Scientist: The target is eukaryotic translation elongation factor 1 epsilon-1: MAAAAELRLLEKSLGLKPGNKYSAQGERQIPVLQTNNGPSLMGLSTIATHLVKQASKEHLLGSTAEEKAMVQQWLEFRVTRVDGHSSKEDTQTLLKDLNSYLEDKVYLAGHNITLADILLYYGLHRFIVDLTVQEKEKYLNVSRWFCHIQHYPDIRQHLSSIVFIKNRLYANSH

The starting design is a 63-residue minibinder: QSLSFLPDFLRLMRRFEEAVRAAEEAGVPDSDSEAARFMYEYARELHEAFQEAYEQYLERQRQ

This is the structural model for those sequences.
């Protein structure tokens, strides 16, 4: 998904009215938000954080110092591990690490949905849509988390809903 | 839980600290630009949050 299109999805999920001007810069197509009275804001993490504050939804950035740091670490994970060209091995390592982290968690940072969940959902959508049934079962915790986030109102919007076998996502095996 | 993110934690903490220092040296806190002041204030907030989280982590390790 192009970065400007993702930022427009984020605007809608935050309840912001359209009006922001986005461009992309360089070979990496780094998003740039044009401001009226100052320098442009550059980068997905910075722009997304600005949008959250513009919408007055700062709780999405975390409540405690630890949660705020975790949200920022996940935004860094998005930029460094998820975005750009990835080999099949890099994607498998990314999904394995994420699956292990999510073993005992509903959300990426703390006990509530944050900007980390929203941006990782958008960033991973292209990977998850291509998974086989066997791969979704292999990365069961990622699949559970992704399914949970995609059902939030106003997050998925026009993106494809990813089909999961719910009995396997929530199975109580011993 | 896991310390798998610790290298990114320290790197991000230094990045925000350096961003705050550079902005203060360049006079950004007194800038007429709301966007520039936003960037500075946000970097300060994150630097403080990272420092507090790190101190809490170190305190737990001493016990």
């Amino acid at each position: 998904m192009a970065a400007a299109a993702e930022l427009r999805l984020l605007e809608k999920s935050l309840g912001l009215k359209p009006g922001n001007k986005y461009s992309a810069q360089g070979e990496r197509q780094i998003p740039v938000l044009q401001t009226n009275n100052g320098p442009s804001l550059m980068g997905l993490s910075t722009i997304a954080t600005h949008l959250v504050k513009q919408a007055s939804k700062e709780h999405l950035l975390g409540s405690t110092a630890e949660e705020k740091a975790m949200v920022q670490q996940w935004l860094e994970f998005r930029v460094t591990r998820v975005d750009g060209h990835s080999s099949k091995e890099d994607t498998q390592t990314l999904l394995k690490d994420l699956n292990s982290y999510l073993e005992d968690k509903v959300y990426l940072a703390g006990h509530n949905i944050t900007l980390a969940d929203i941006l990782l959902y958008y960033g991973l959508h292209r990977f998850i849509v291509d998974l086989t049934v066997q791969e979704k079962e292999k990365y069961l915790n990622v699949s559970r988390w992704f399914c949970h986030i995609q059902h939030y109102p106003d997050i998925r919007q026009h993106l494809s809903s990813i089909v999961f076998i719910k009995n396997r996502l929530y199975a109580n095996s011993h | 839980q896991s310390l798998s993110f610790l290298p990114d934690f320290l790197r991000l903490m230094r990045r925000f600290e350096e961003a705050v220092r550079a902005a203060e040296e360049a006079g950004v806190p007194d800038s007429d630009s709301e966007a520039a002041r936003f960037m500075y204030e946000y970097a300060r907030e994150l630097h403080e949050a990272f420092q507090e989280a790190y101190e809490q982590y170190l305190e737990r390790q001493r016990q």

How does it sit on the target?

Colleague: Its second helix runs from the target's P39 loop, past T49 and K53, to A65 and E66. Its first helix lies against target A69, Q73 and E76. All structures and outcomes are computed, not measured: binding changes come from how a structure prediction model scores each variant's interface.

Scientist: What does the first trial, A49G in the binder, do?

Colleague: Predicted affinity is lower. A49 rests against target A65 and K68, whereas glycine only grazes A65, E66 and A69, and packing is lost elsewhere too. Removing the methyl probably loosens both the fit and the helix.

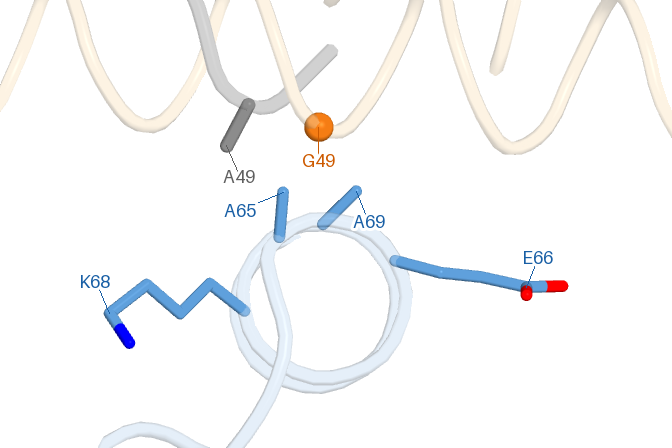
A49G beside target A65, E66, K68 and A69, with the old side chain gray, the new one orange and target residues blue. Only one of the repeated predictions is pictured each time, with dashes for its possible hydrogen bonds; a bond that most other predictions lack is treated as absent in the text.

Scientist: And F38W, earlier in that helix?

Colleague: It is far inferior by the score. F38 lies against target H50 and K53, and with tryptophan the binder has no reliable placement. The larger ring may not fit there.

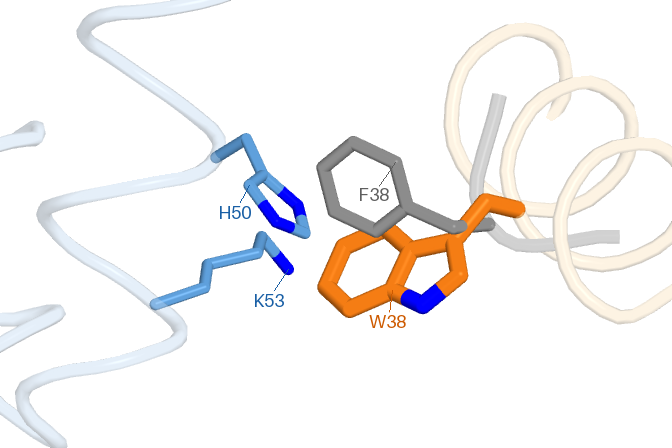
F38W laid onto the parent's pose, with target H50 and K53.

Scientist: What about L12K, in the first helix?

Colleague: That variant is much less likely to bind, by the model. L12 meets target Q73 and E76. Lysine could in principle pair with the glutamate, but no dependable pose emerges, suggesting that leucine's nonpolar packing matters more.

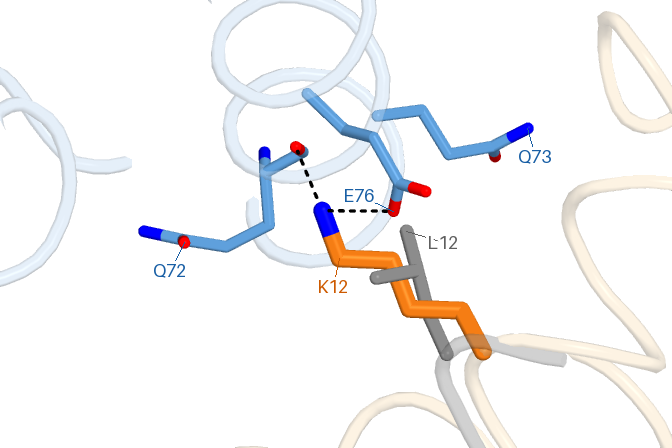
L12K near target Q72, Q73 and E76.

Scientist: How does A49R fare?

Colleague: The modelled interaction gets far weaker. Alanine's contact with target A65 and K68 gives way to an uncertain pose. Arginine is probably too long for the space, and its charge may repel K68.

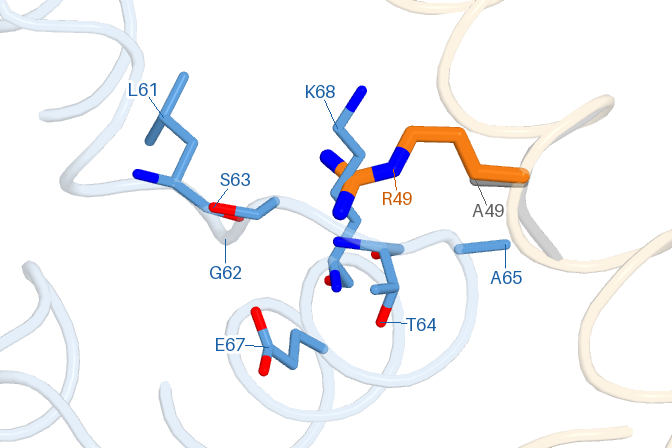
A49R overlaid on the parent's pose, near target L61 to A65, E67 and K68.

Scientist: What happens with E52D?

Colleague: It is inferior by the score. E52, on the second helix, leans on target A65. Aspartate keeps the charge but is a methylene shorter and may not reach, though the pose is too doubtful to tell.

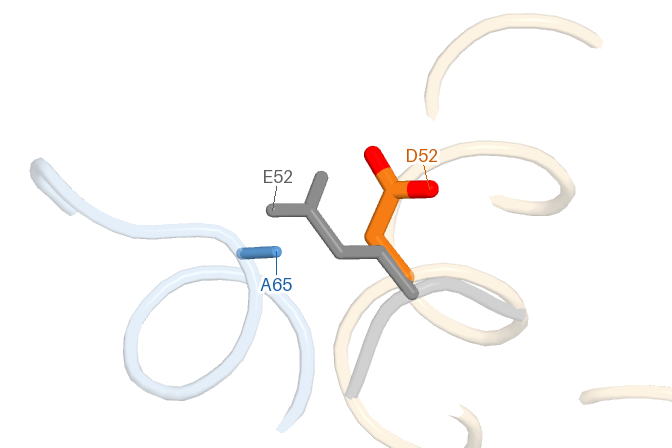
E52D beside target A65.

Scientist: And F9I, in the first helix?

Colleague: Predicted affinity is much lower. F9 covers target A69 and Q73, while the isoleucine variant cannot be placed with confidence. A shorter, branched side chain may be a poor replacement for the flat ring.

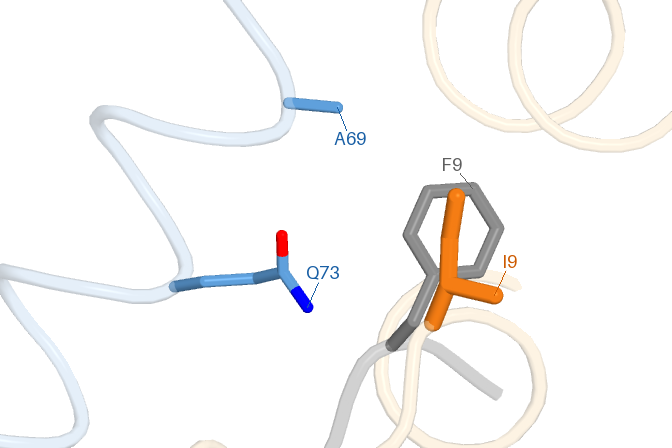
F9I with target A69 and Q73.

Scientist: What about F9N?

Colleague: This too is far inferior by the score, and its pose is unreliable. Small, polar asparagine presumably cannot reproduce the ring's packing over target A69 and Q73.

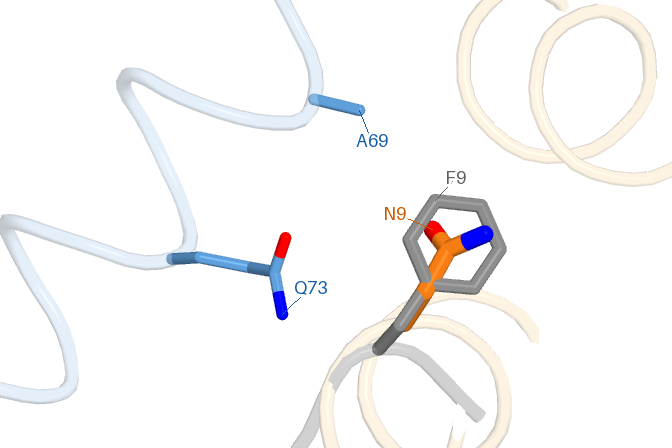
F9N with target A69 and Q73.

Scientist: What does F38P do?

Colleague: Binding becomes far less likely, by the model. The ring that met target H50 and K53 is gone, and no clear pose remains. Proline may also distort the helix, since it lacks a backbone NH for hydrogen bonding.

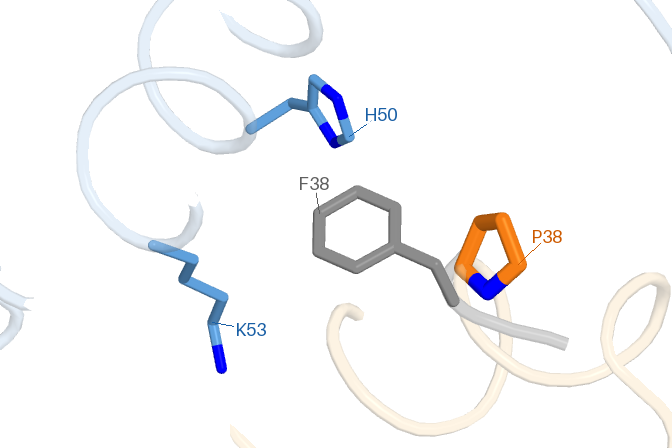
F38P laid onto the parent's pose, with target H50 and K53.

Scientist: And F5W, in the binder's opening loop?

Colleague: The modelled interaction gets weaker. F5 touches target W74, but with tryptophan the binder's placement is uncertain. Extra bulk may be hard to accommodate here.

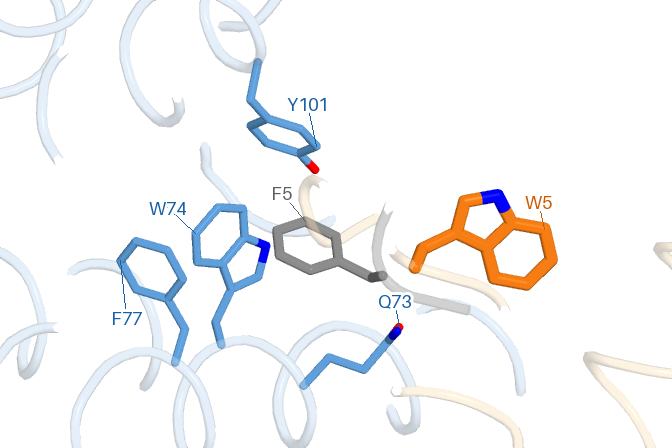
F5W near target Q73, W74, F77 and Y101.

Scientist: How about F5N?

Colleague: Predicted affinity is higher, and this becomes the parent. Asparagine gives up target W74 and only brushes Q73, while binder R11 and A35 stop packing against target E76 and T35, respectively. These contacts don't explain the gain; perhaps a small polar residue suits the loop better than a ring.

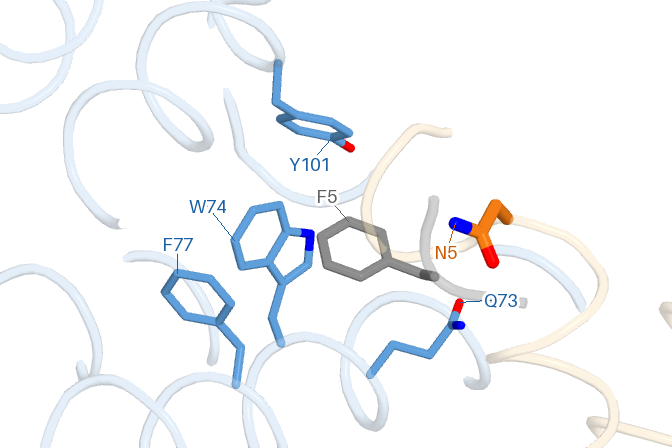
F5N near target Q73, W74, F77 and Y101.

Scientist: What does D8L do on that parent?

Colleague: It is superior by the score and is carried forward with F5N. In the first helix, D8 hardly reaches target Q73, whereas leucine settles against both Q73 and E76. It probably covers their side-chain carbons, and it removes a negative charge near E76.

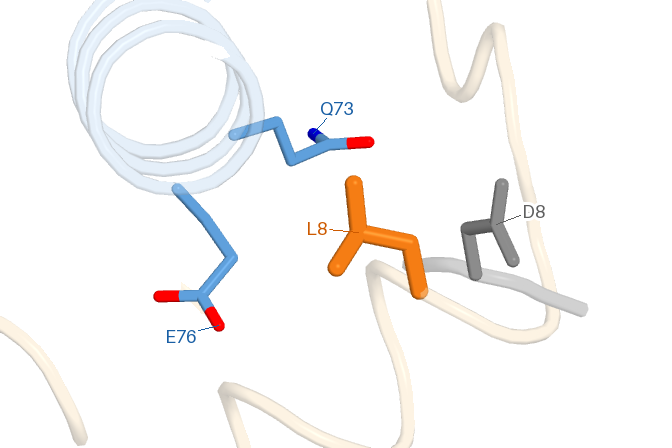
D8L beside target Q73 and E76.

Scientist: And A49L?

Colleague: Predicted affinity is far lower. Leucine contacts target A65 and K68 just as alanine does, but binder Y42 loses its packing against target K53. The larger side chain may prop the helix away from the surface.

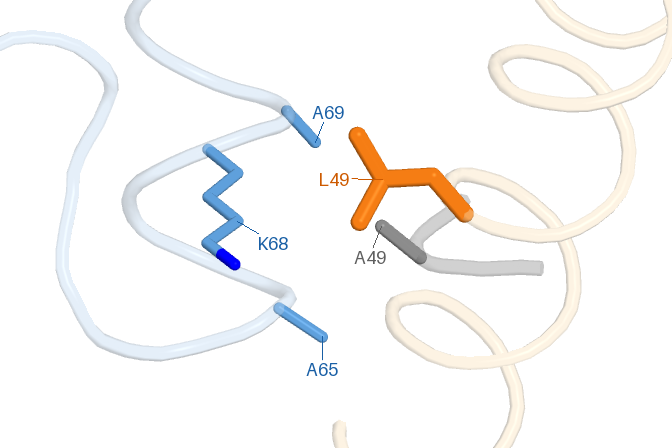
A49L with target A65, K68 and A69.

Scientist: What about Y42L, in the second helix?

Colleague: The modelled interaction gets stronger, so the substitution joins F5N and D8L in the parent. Tyrosine hydrogen-bonds to target T49 and Q72 and lies against T49 and K53; leucine keeps only the T49 packing. Those hydrogen bonds may barely repay the cost of displacing water, and leucine favors a helix.

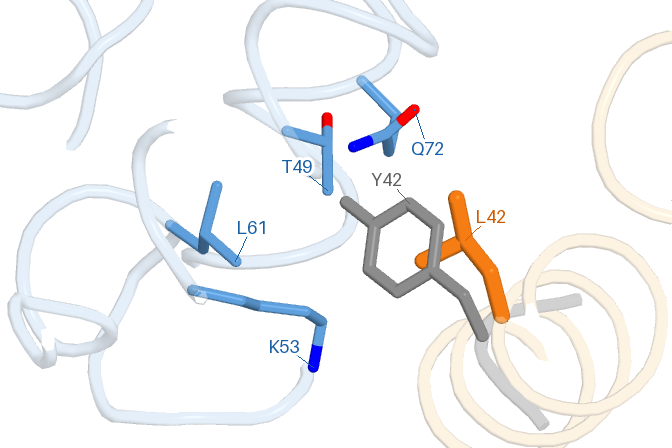
Y42L among target T49, K53, L61 and Q72.

Scientist: How does F9D turn out?

Colleague: It is less likely to bind than the parent, by the model. Aspartate keeps target Q73, adding a backbone hydrogen bond, but loses A69. Binder L6 now reaches target M70, W74 and Y101, while binder L8 leaves Q73 and E76. That rearrangement apparently fails to make up for the ring.

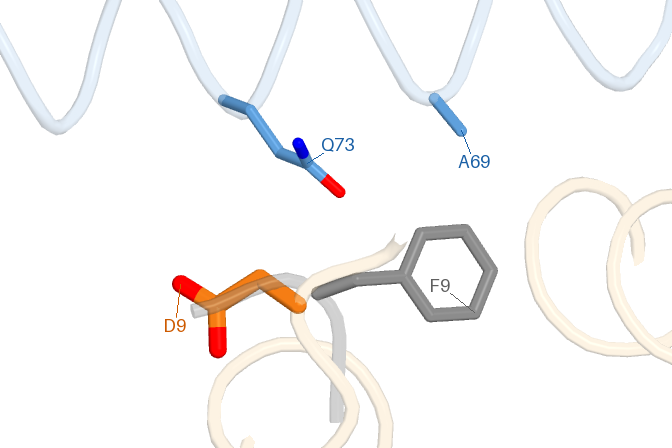
F9D with target A69 and Q73.

Scientist: And A49M?

Colleague: It is far inferior by the score. Methionine retains target K68 but loses A65. Binder F38 also parts from target K53, although binder L3 gains target E66. Even a flexible side chain seems too large here.

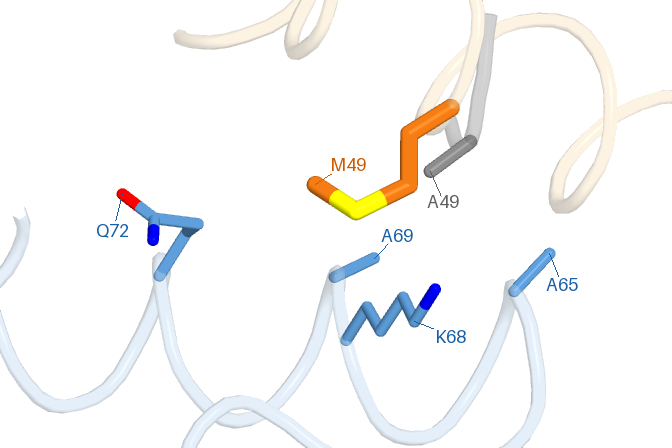
A49M near target A65, K68, A69 and Q72.

Scientist: What about A53L, one helical turn along?

Colleague: Predicted affinity is about the same, and the parent keeps alanine. Either residue sits against target A65 and E66. Binder S2 gains target M70 and Q73, and binder L12 gains Q72, but binder F9 and E52 lose their packing. The shifts may cancel out.

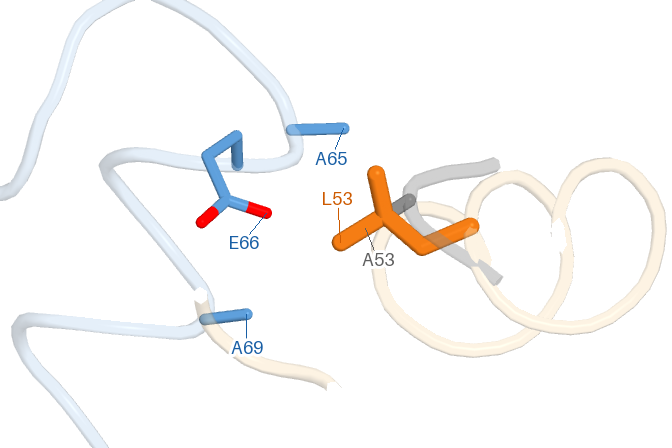
A53L beside target A65, E66 and A69.

Scientist: What does A35L do, early in the second helix?

Colleague: The modelled interaction gets weaker. Alanine nestles against P39 and L41 in the target's loop, while leucine touches only P39. The smaller residue probably allows a closer approach.

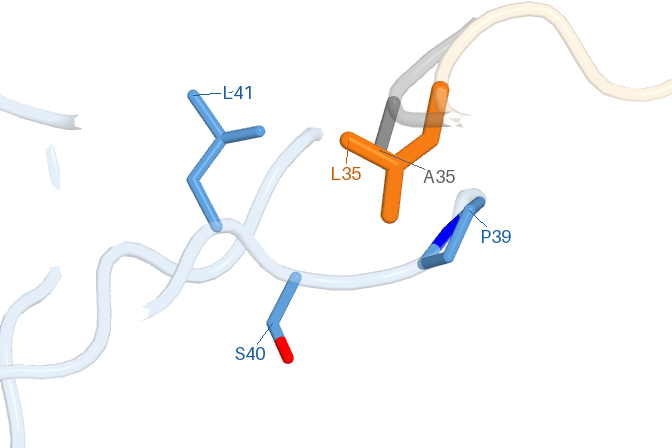
A35L with target P39, S40 and L41.

Scientist: And S33F, in the loop between the binder's helices?

Colleague: It is much less likely to bind, by the model. Serine rests on target P39, and with phenylalanine no trustworthy pose appears. The ring may crowd that contact or disturb the binder's turn.

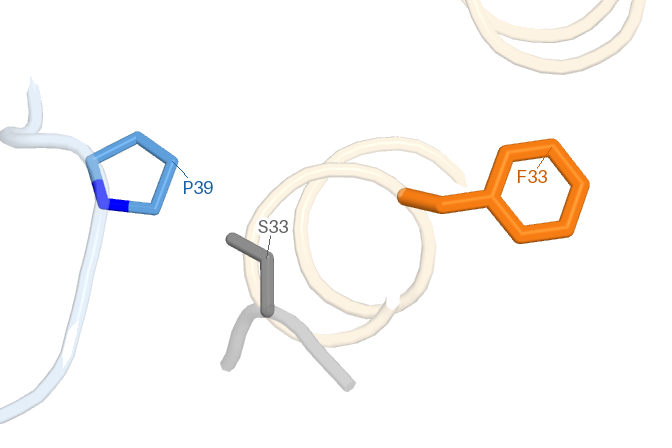
S33F overlaid on the parent's pose, with target P39.

Scientist: Which design comes out best overall?

Colleague: The one carrying F5N, D8L and Y42L, which is far superior to the start by the score and has a confidently predicted interface: QSLSNLPLFLRLMRRFEEAVRAAEEAGVPDSDSEAARFMYELARELHEAFQEAYEQYLERQRQ

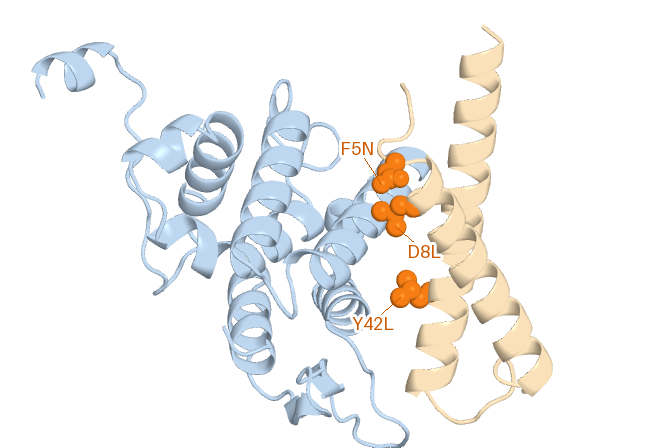
The final complex, with the target pale blue, the binder pale orange and the side chains of N5, L8 and L42 as orange spheres.

Scientist: So what does this target want from a binder?

Colleague: The predictions favor well-sized nonpolar side chains against a largely polar surface. On the first helix, L8 and L12 cover target Q73 and E76, with a phenyl ring at 9 over A69 and Q73. On the second, F38 meets target L41, H50 and K53, and leucine is preferred to tyrosine at 42, against T49. Binder L46 and F50 flank target Q72, and binder R15, E45 and R60 form salt bridges to target E76, K53 and E66, respectively, though no trial tests those positions.

Where the binder approaches closely, the predictions favor small residues: alanine at 49 against target A65 and K68, and S33 and A35 by target P39. They also prefer asparagine to an aromatic at 5, and glutamate to aspartate at 52. They argue against glycine or bulk at 49, bulk at 33 and 35, tryptophan or proline at 38, lysine at 12, and giving up the ring at 9.